Nanobody mutants against a Gcp-like domain-containing protein

The binder covered a largely helical surface of a Gcp-like domain-containing protein from Bacteria candidate phyla. Valine, leucine and isoleucine side chains lay there among aspartates, lysines and flanking loops. All structures and binding changes here were computed from predicted interfaces, and none was measured.

Target sequence: MIITIDSRIRDSVIVELKDSEKTILKKVGSDPVDLVKALLTESKLKLSNIEKVELVNLPGSFTGLKIGASAVNTLNLVLGNIKSSNDLVFPNYGSEPNITPLQKLPSS

Starting nanobody (VHH): QVQLVESGGGLVQAGGSLRLSCAASGSSVRDNVMGWYRQAPGKQRELVAAIASNGFILYADSVKGRFTLSRDNAKNTVYLQMNSLKPEDTAVYYCNVYDDSFYWGQGTQVTVSS

Folding the sequences together gives this model.
């Protein structure tokens, strides 16, 4: 079973439990970690029953995608799926930015 | 059962430092992934840093090089050393652990004035 996190819309996170391609359960809210907790509780599963967590890494809100990527990376860290920085998921911005973000620049 | 108590927050001027502590009971910081999250008014809660049982540490890009996560297994406590603080670091900081479920602390306020 796999958990997917879709955070492309700011403050409207969708978390799904999937068995192969079939959606078993879906939760919607603002906090991906709390949504995963609610999803596991309702399905009577532990995170250890999940193979991996995946990000729906398609264009959307930059802030939303960062929140989702961080949640995916943290959950996969809990699962023991992260061995090095090469295993981390990063938001897909589509192309190199031609807009200068005022609040920060990527450091990696 | 599982309880997390954050401390060390406060008011500090930009460029200053704070050290946050999260004392755990009912869960082992050695055996479980521990994390720090923060939430500013009107924003989603975001990851700051997390440490796995094997010692691998994940940092948010916005804090790399300024914040250092560490743990003391004997005291069952994790620490977040925050240096070169900026006004945008102003938030409530929450400690978190996964041990069968996700558990949150009560939060500690960090306010960075310019």
């Amino acid at each position: 079973m796999i958990i997917t996190i879709d955070s492309r819309i700011r403050d409207s996170v969708i978390v799904e439990l999937k068995d192969s391609e079939k959606t078993i359960l879906k939760k919607v809210g603002s906090d991906p970690v709390d949504l995963v907790k609610a999803l596991l509780t309702e399905s009577k599963l532990k995170l250890s029953n999940i193979e991996k967590v995946e990000l729906v890494n398609l264009p959307g809100s930059f802030t939303g995608l960062k929140i989702g990527a961080s949640a995916v990376n943290t959950l996969n860290l809990v699962l023991g799926n992260i061995k090095s920085s090469n295993d981390l998921v990063f938001p897909n911005y589509g192309s190199e930015p031609n807009i200068t973000p005022l609040q920060k620049l990527p450091s990696s | 059962q599982v309880q997390l108590v954050e401390s060390g927050g406060g008011l500090v001027q930009a460029g200053g430092s704070l050290r946050l502590s999260c004392a755990a009971s009912g869960s082992s910081v050695r055996d479980n992934v521990m994390g720090w999250y923060r939430q500013a008014p009107g924003k989603q809660r975001e990851l700051v840093a997390a440490i796995a049982s094997n010692g691998f540490i994940l940092y948010a890009d916005s804090v790399k090089g300024r914040f250092t996560l560490s743990r003391d297994n004997a005291k069952n406590t994790v620490y977040l050393q925050m240096n070169s603080l900026k006004p945008e670091d102003t938030a409530v900081y929450y400690c978190n652990v996964y041990d069968d479920s996700f558990y949150w602390g009560q939060g500690t306020q960090v306010t960075v004035s310019s």

Numbering runs sequentially along each chain rather than by an antibody scheme. In the starting model, the nanobody's CDR1 and CDR2 lay around target Leu77, its CDR3 reached from target Val33 to Leu47, and its framework Arg45 formed salt bridges with target Asp31 and Asp34. Each mutant was compared with its parent, the best design up to that point.

F102Y, in CDR3, was a heavy loser for predicted binding. Binder Phe102 had rested against target Val33, Val36, Lys37 and Leu75, with a backbone hydrogen bond to Lys37. The mutant could not be placed reliably on the target. Tyrosine adds only a hydroxyl, so this greasy site may have lacked room or a partner for it.

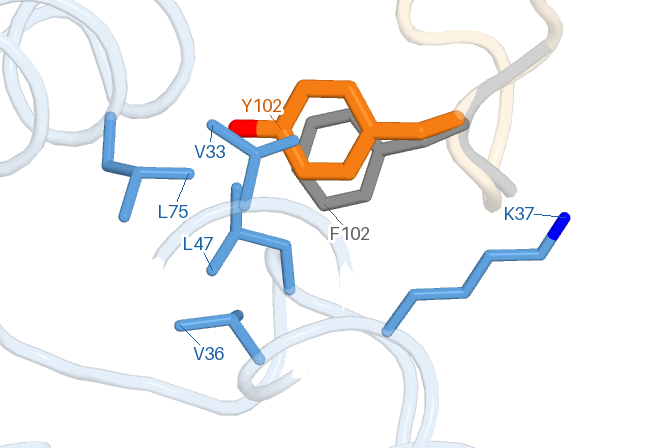
F102Y overlaid on the parent's pose near target Val33, Val36, Lys37 and Leu75, with the old side chain gray, the new one orange and target residues blue. Dashes in these pictures mark polar contacts in a single prediction; the text counts only contacts that most of the models share.

Y98R with F102R made modelled binding much weaker. In CDR3, Tyr98 had touched target Leu47 and Val78 and hydrogen-bonded to the Leu47 backbone. No dependable complex emerged with arginine replacing both rings. Burying positive charge among hydrocarbon side chains was probably costly, though the two mutations could not be judged separately.

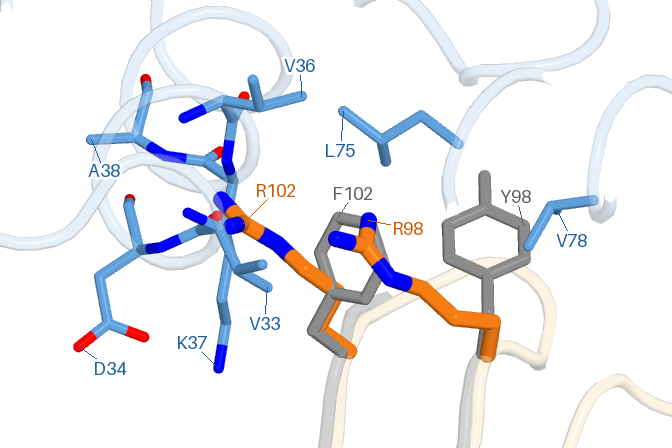
Y98R and F102R overlaid on the parent's pose near target Val33, Lys37, Leu75 and Val78.

The L58E/N96I mutant was expected to bind less avidly than the parent. Leu58 in CDR2 had leaned on target Asn73 and Leu88, while Asn96 in CDR3 had no consistent contact. The mutant's placement was uncertain. Trading a contacting leucine for a carboxylate seemed the likelier cause, but an indirect effect of Ile96 remained possible.

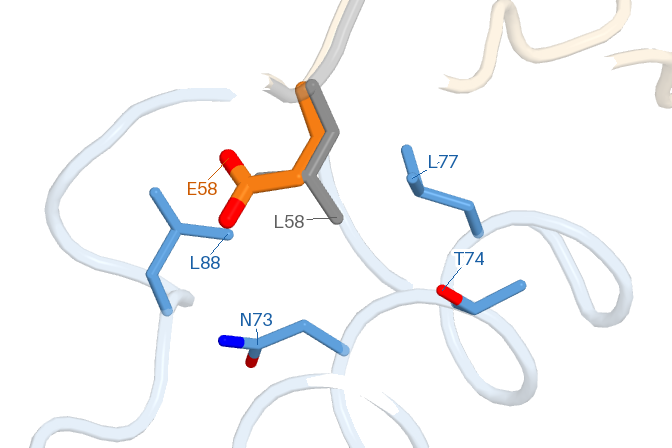
L58E beside target Asn73, Thr74, Leu77 and Leu88.

Y98M was a winner for predicted binding and became the parent. Methionine gave up the tyrosine's contact and hydrogen bond with target Leu47, kept Val78, and reached Val33, Thr74 and Leu75. Its flexible, nonpolar chain apparently suited this hollow better than a rigid ring. Binder Phe102 picked up target Leu47, and binder Asp100 exchanged its salt bridge with Lys46 for a hydrogen bond to the Ser48 backbone. Framework Tyr37 lost touch with target Val33.

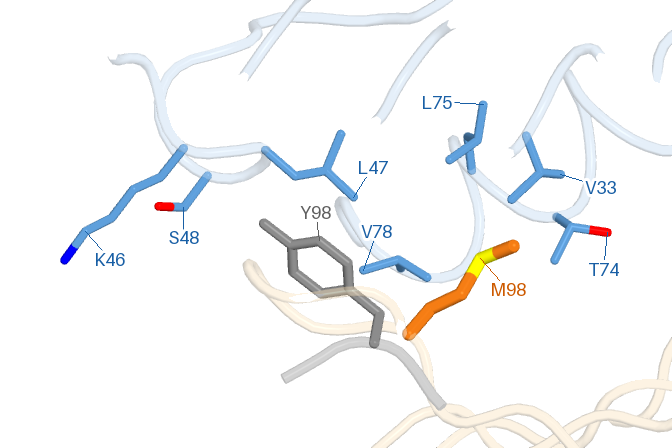
Y98M among target Val33, Leu47, Thr74, Leu75 and Val78.

D100L made computed binding far weaker. CDR3 Asp100 had lain against target Lys46 and hydrogen-bonded to the backbone of Leu47 and Ser48. With leucine, no credible binding arrangement was found. Leucine is similar in size but its side chain cannot hydrogen-bond, which suggested that this loop needed a polar partner.

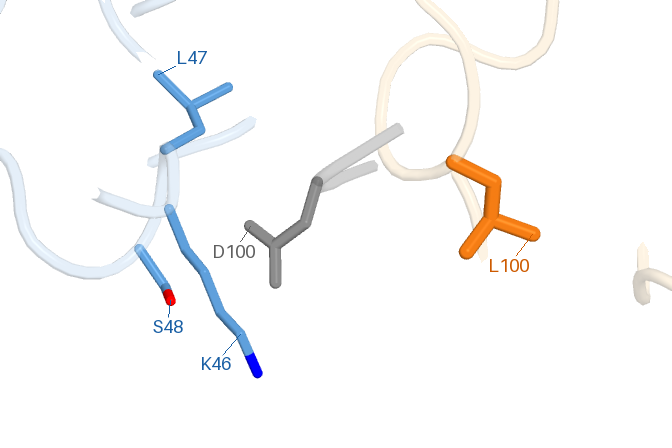
D100L overlaid on the parent's pose by target Lys46, Leu47 and Ser48.

The V33A/S101M mutant was predicted to bind much less avidly than the parent. Binder Val33 in CDR1 had sat against target Leu77 and Val78, whereas Ser101 in CDR3 had no lasting contact. The model could not settle on a complex. Alanine may have left a gap in the hydrophobic contact, although the methionine could also have contributed.

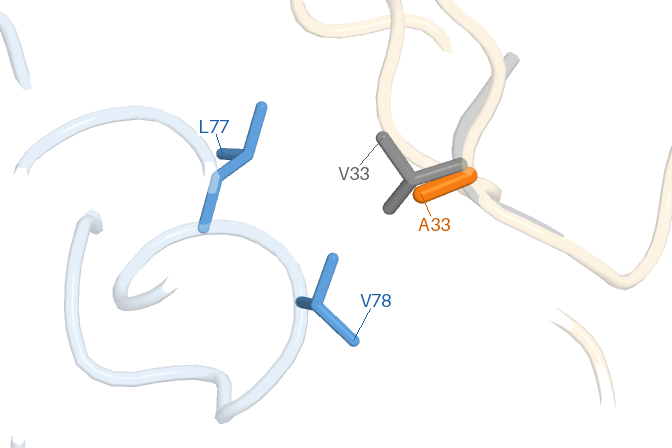
V33A overlaid on the parent's pose next to target Leu77 and Val78.

F56W came out a distant loser in the binding prediction. Phe56 in CDR2 had nestled against target Leu77, Ile82 and Ser84, and the mutant's position on the target was unresolved. Tryptophan preserves aromatic character, so its larger double ring may simply have fitted poorly.

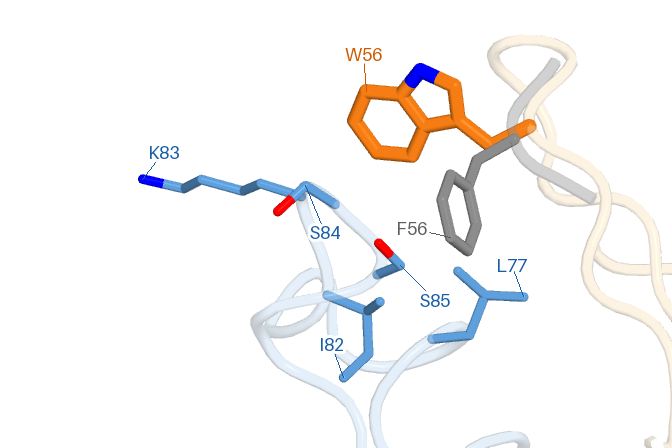
F56W overlaid on the parent's pose near target Leu77, Ile82, Ser84 and Ser85.

A52G made predicted binding stronger and was carried forward with Y98M. Ala52 in CDR2 had pressed on target Leu77, which glycine only grazed. However, binder Asn54 gained a hydrogen bond to the target's Ile82 backbone, and binder Phe56 extended its reach to Ser85 and Leu88. Removing the methyl group perhaps let the loop settle closer.

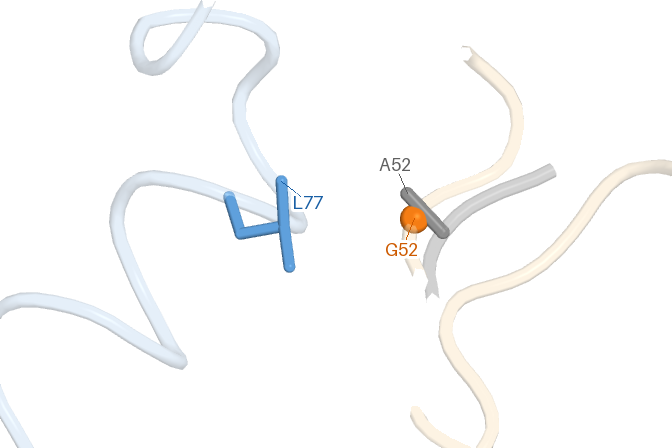
A52G opposite target Leu77.

The V33N mutant was expected to bind far less avidly than this new parent. Asparagine in CDR1 kept the valine's contact with target Val78 but lost Leu77, and its polar amide was presumably a poor match for both. The framework was affected too: binder Arg45 lost its salt bridge to Asp34, and binder Leu47 moved from target Ser70 to Thr74. Binder Phe102 also let go of target Val36.

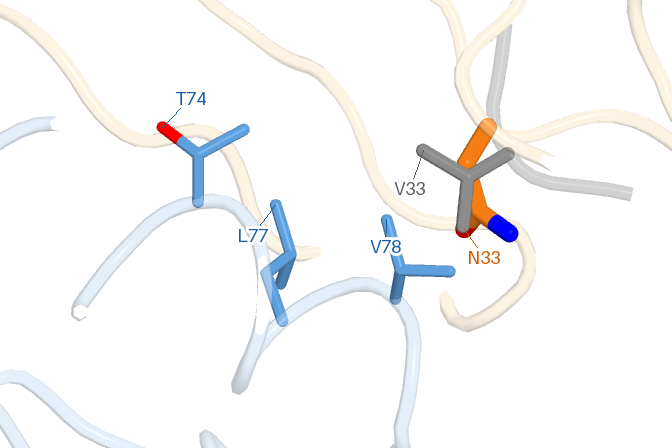
V33N near target Thr74, Leu77 and Val78.

V33D with D100E lost badly on predicted binding, and no trustworthy complex was obtained. Aspartate put a charge where binder Val33 had met target Leu77 and Val78. Glutamate kept the charge of Asp100, but its extra length may have disturbed the hydrogen bonds to target Ser48. Given V33N, the first mutation might have been enough, so glutamate's own effect stayed unknown.

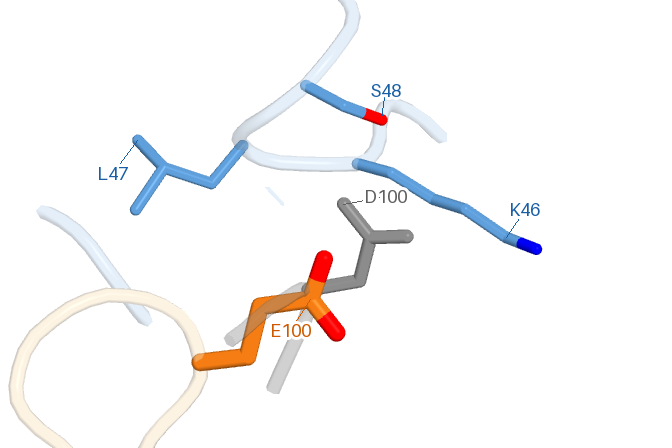
D100E overlaid on the parent's pose by target Lys46, Leu47 and Ser48.

F56Q made modelled binding much weaker. Phe56 had covered target Leu77, Ile82, Ser84, Ser85 and Leu88, but glutamine held no stable contact. The nanobody shifted, losing the hydrogen bond from its Asn54 to Ile82 and the contact of its Leu58 with Thr74. The phenyl ring thus appeared to anchor CDR2.

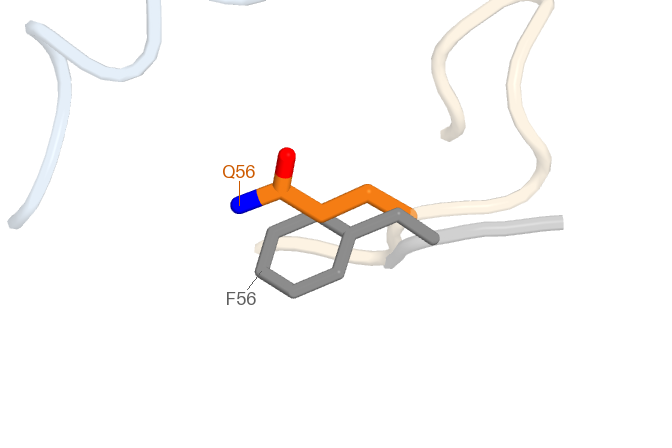
F56Q with the parent laid onto the mutant's pose and no target residue near enough to draw.

The G52I/F102Y mutant was predicted to bind far less avidly than the parent, and its docking was unreliable. Isoleucine added branched bulk where Gly52 had just brushed target Leu77, possibly crowding CDR2. Tyrosine again displaced Phe102 from its site by target Val33, Val36 and Leu75. Since F102Y had already fared poorly alone, this said little about isoleucine.

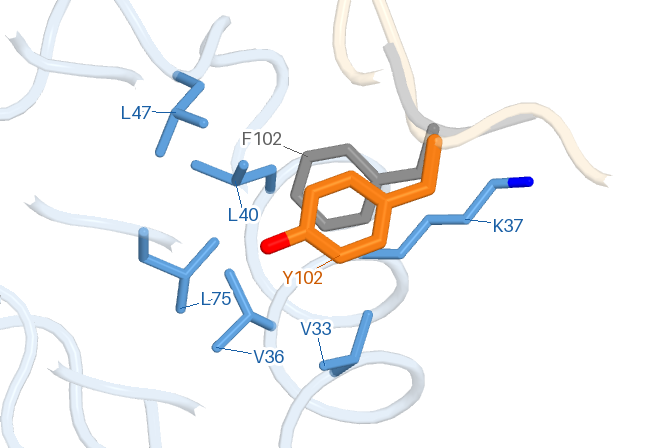
F102Y overlaid on the parent's pose among target Val33, Val36, Lys37, Leu47 and Leu75.

S101Y with F102P was a winner for computed binding, and both mutations joined the parent. Where serine had made no regular contact, binder Tyr101 lay against target Lys37, Leu40 and Lys46 and hydrogen-bonded to the Leu45 backbone. Pro102 gave up target Val36, Leu47 and Leu75 but kept Val33, Lys37 and the backbone hydrogen bond to Lys37. Binder Met98 gained contact with Leu75, while Asp100 traded its Ser48 hydrogen bonds for the Lys46 salt bridge and a backbone-to-backbone bond with target Leu47. Proline may have stiffened CDR3 while tyrosine widened the interface, but the gain could only be credited to the pair.

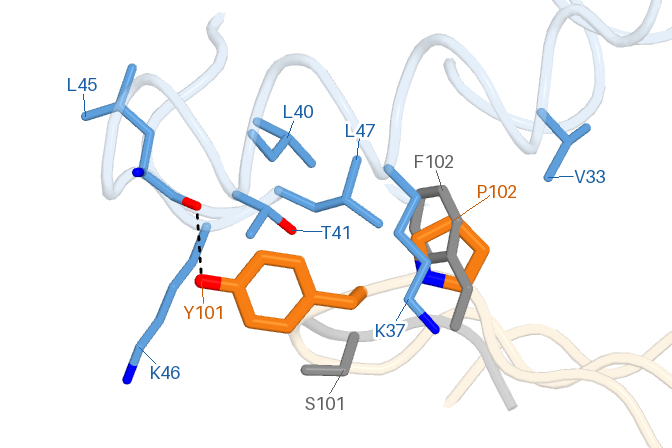
S101Y and F102P against target Val33, Lys37, Leu40, Leu45 and Lys46.

F56L with L58Y made predicted binding far weaker, with no well-defined complex. Leucine removed the flat ring from target Leu77, Ile82, Ser84 and Ser85, while tyrosine added bulk where binder Leu58 had met Asn73, Thr74 and Leu88. Either change of shape could have upset the fit of CDR2.

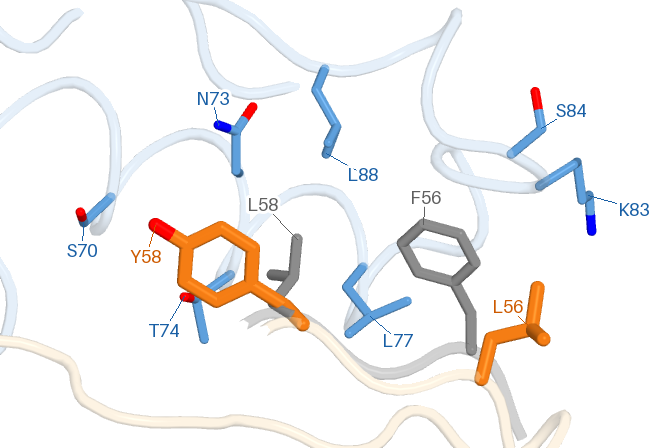
F56L and L58Y overlaid on the parent's pose near target Asn73, Thr74, Leu77, Ser84 and Leu88.

The Y101N mutant was expected to bind much less avidly than the parent. Asparagine only skimmed target Lys37, losing the tyrosine's contacts with Leu40 and Lys46 and its hydrogen bond to Leu45. Binder Asp100 swapped its Lys46 salt bridge for a hydrogen bond to Ser48. With Pro102 in place, the tyrosine mattered, probably because its ring could lie along the lysines' hydrocarbon stems while its hydroxyl reached the backbone.

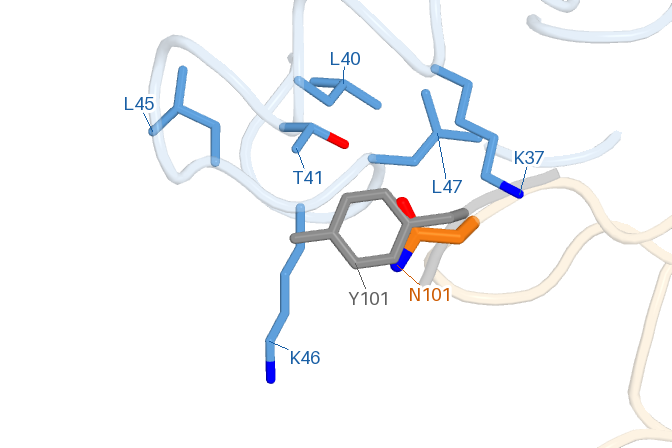
Y101N near target Lys37, Leu40, Leu45 and Lys46.

M98K was a loser by a wide margin for predicted binding. Binder Met98 had fitted among target Val33, Leu75 and Val78, and the lysine mutant could not be positioned with any certainty. Lysine is also long and flexible, so its charged tip was the likely problem in this nonpolar hollow.

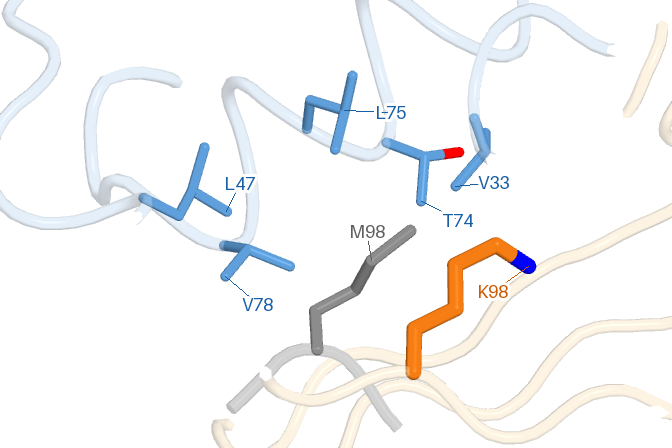
M98K among target Val33, Thr74, Leu75 and Val78.

F56W, now on the parent carrying Gly52 and the altered CDR3, made computed binding much weaker. Phe56 had been touching target Leu77, Ile82, Ser84 and Ser85, and tryptophan again left the complex undetermined. Any space freed by Gly52 seemed insufficient for the larger ring.

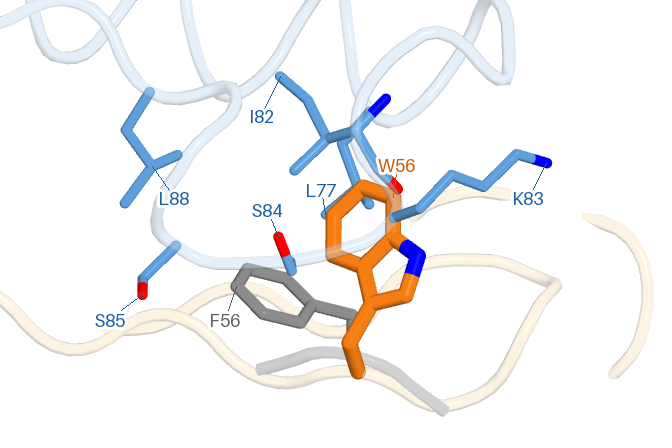
F56W overlaid on the parent's pose beside target Leu77, Ile82, Ser84, Ser85 and Leu88.

The A50L mutant was predicted to bind far less avidly than the parent. Ala50 in CDR2 had scarcely reached target Thr74, and leucine made full contact with it. But the nanobody moved, breaking the bond from its Asn54 to Ile82 and separating its Leu58 from Asn73. The larger side chain probably acted as a wedge.

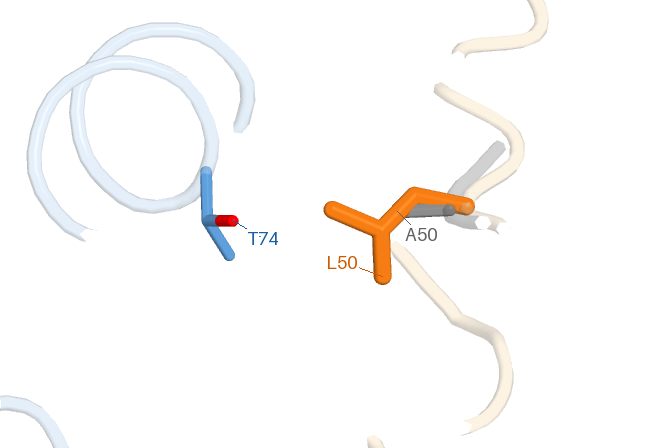
A50L against target Thr74.

The best design overall carried A52G, Y98M, S101Y and F102P. Its interface was modelled with confidence, and its predicted binding was far better than that of the starting nanobody.

Final sequence: QVQLVESGGGLVQAGGSLRLSCAASGSSVRDNVMGWYRQAPGKQRELVAAIGSNGFILYADSVKGRFTLSRDNAKNTVYLQMNSLKPEDTAVYYCNVMDDYPYWGQGTQVTVSS

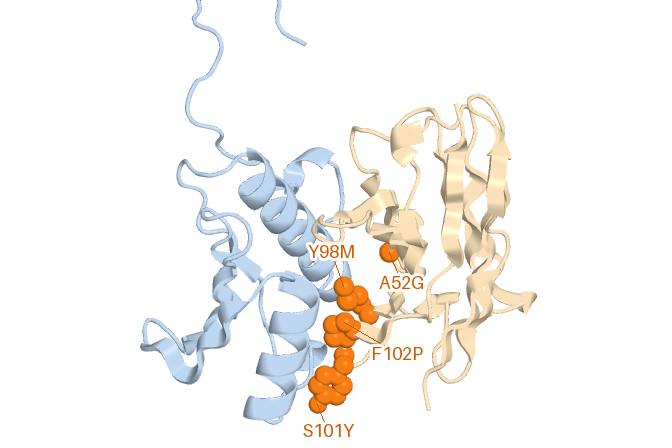
The whole final complex, with the target pale blue, the binder pale orange and the side chains that differ from the start as orange spheres.

The predictions favored nonpolar side chains of closely matched size over the target's hydrophobic center: binder Val33 against target Leu77 and Val78, Met98 among target Val33, Leu75 and Val78, and Phe56 by Leu77 and Ile82. Leu58 stayed beside target Leu88, though it was never changed alone. Small residues were preferred at binder positions 50 and 52, apparently letting CDR2 sit close enough for Asn54 to reach the Ile82 backbone.

Around target Lys37 and the Leu45 to Leu47 stretch, the predictions favored Asp100 for its charge and hydrogen bonds, and Tyr101, paired with Pro102, for reach and aromatic surface. Framework Gln44, Arg45 and Trp104 kept polar contacts with target Ser30, Asp31 and Asp34 but were never varied. The substitutions to avoid, by these predictions, were polar residues at binder 33 or 56, positive charge at 98, extra bulk at 50 or 56, leucine at 100, a short polar side chain at 101 beside Pro102, and tyrosine at 102.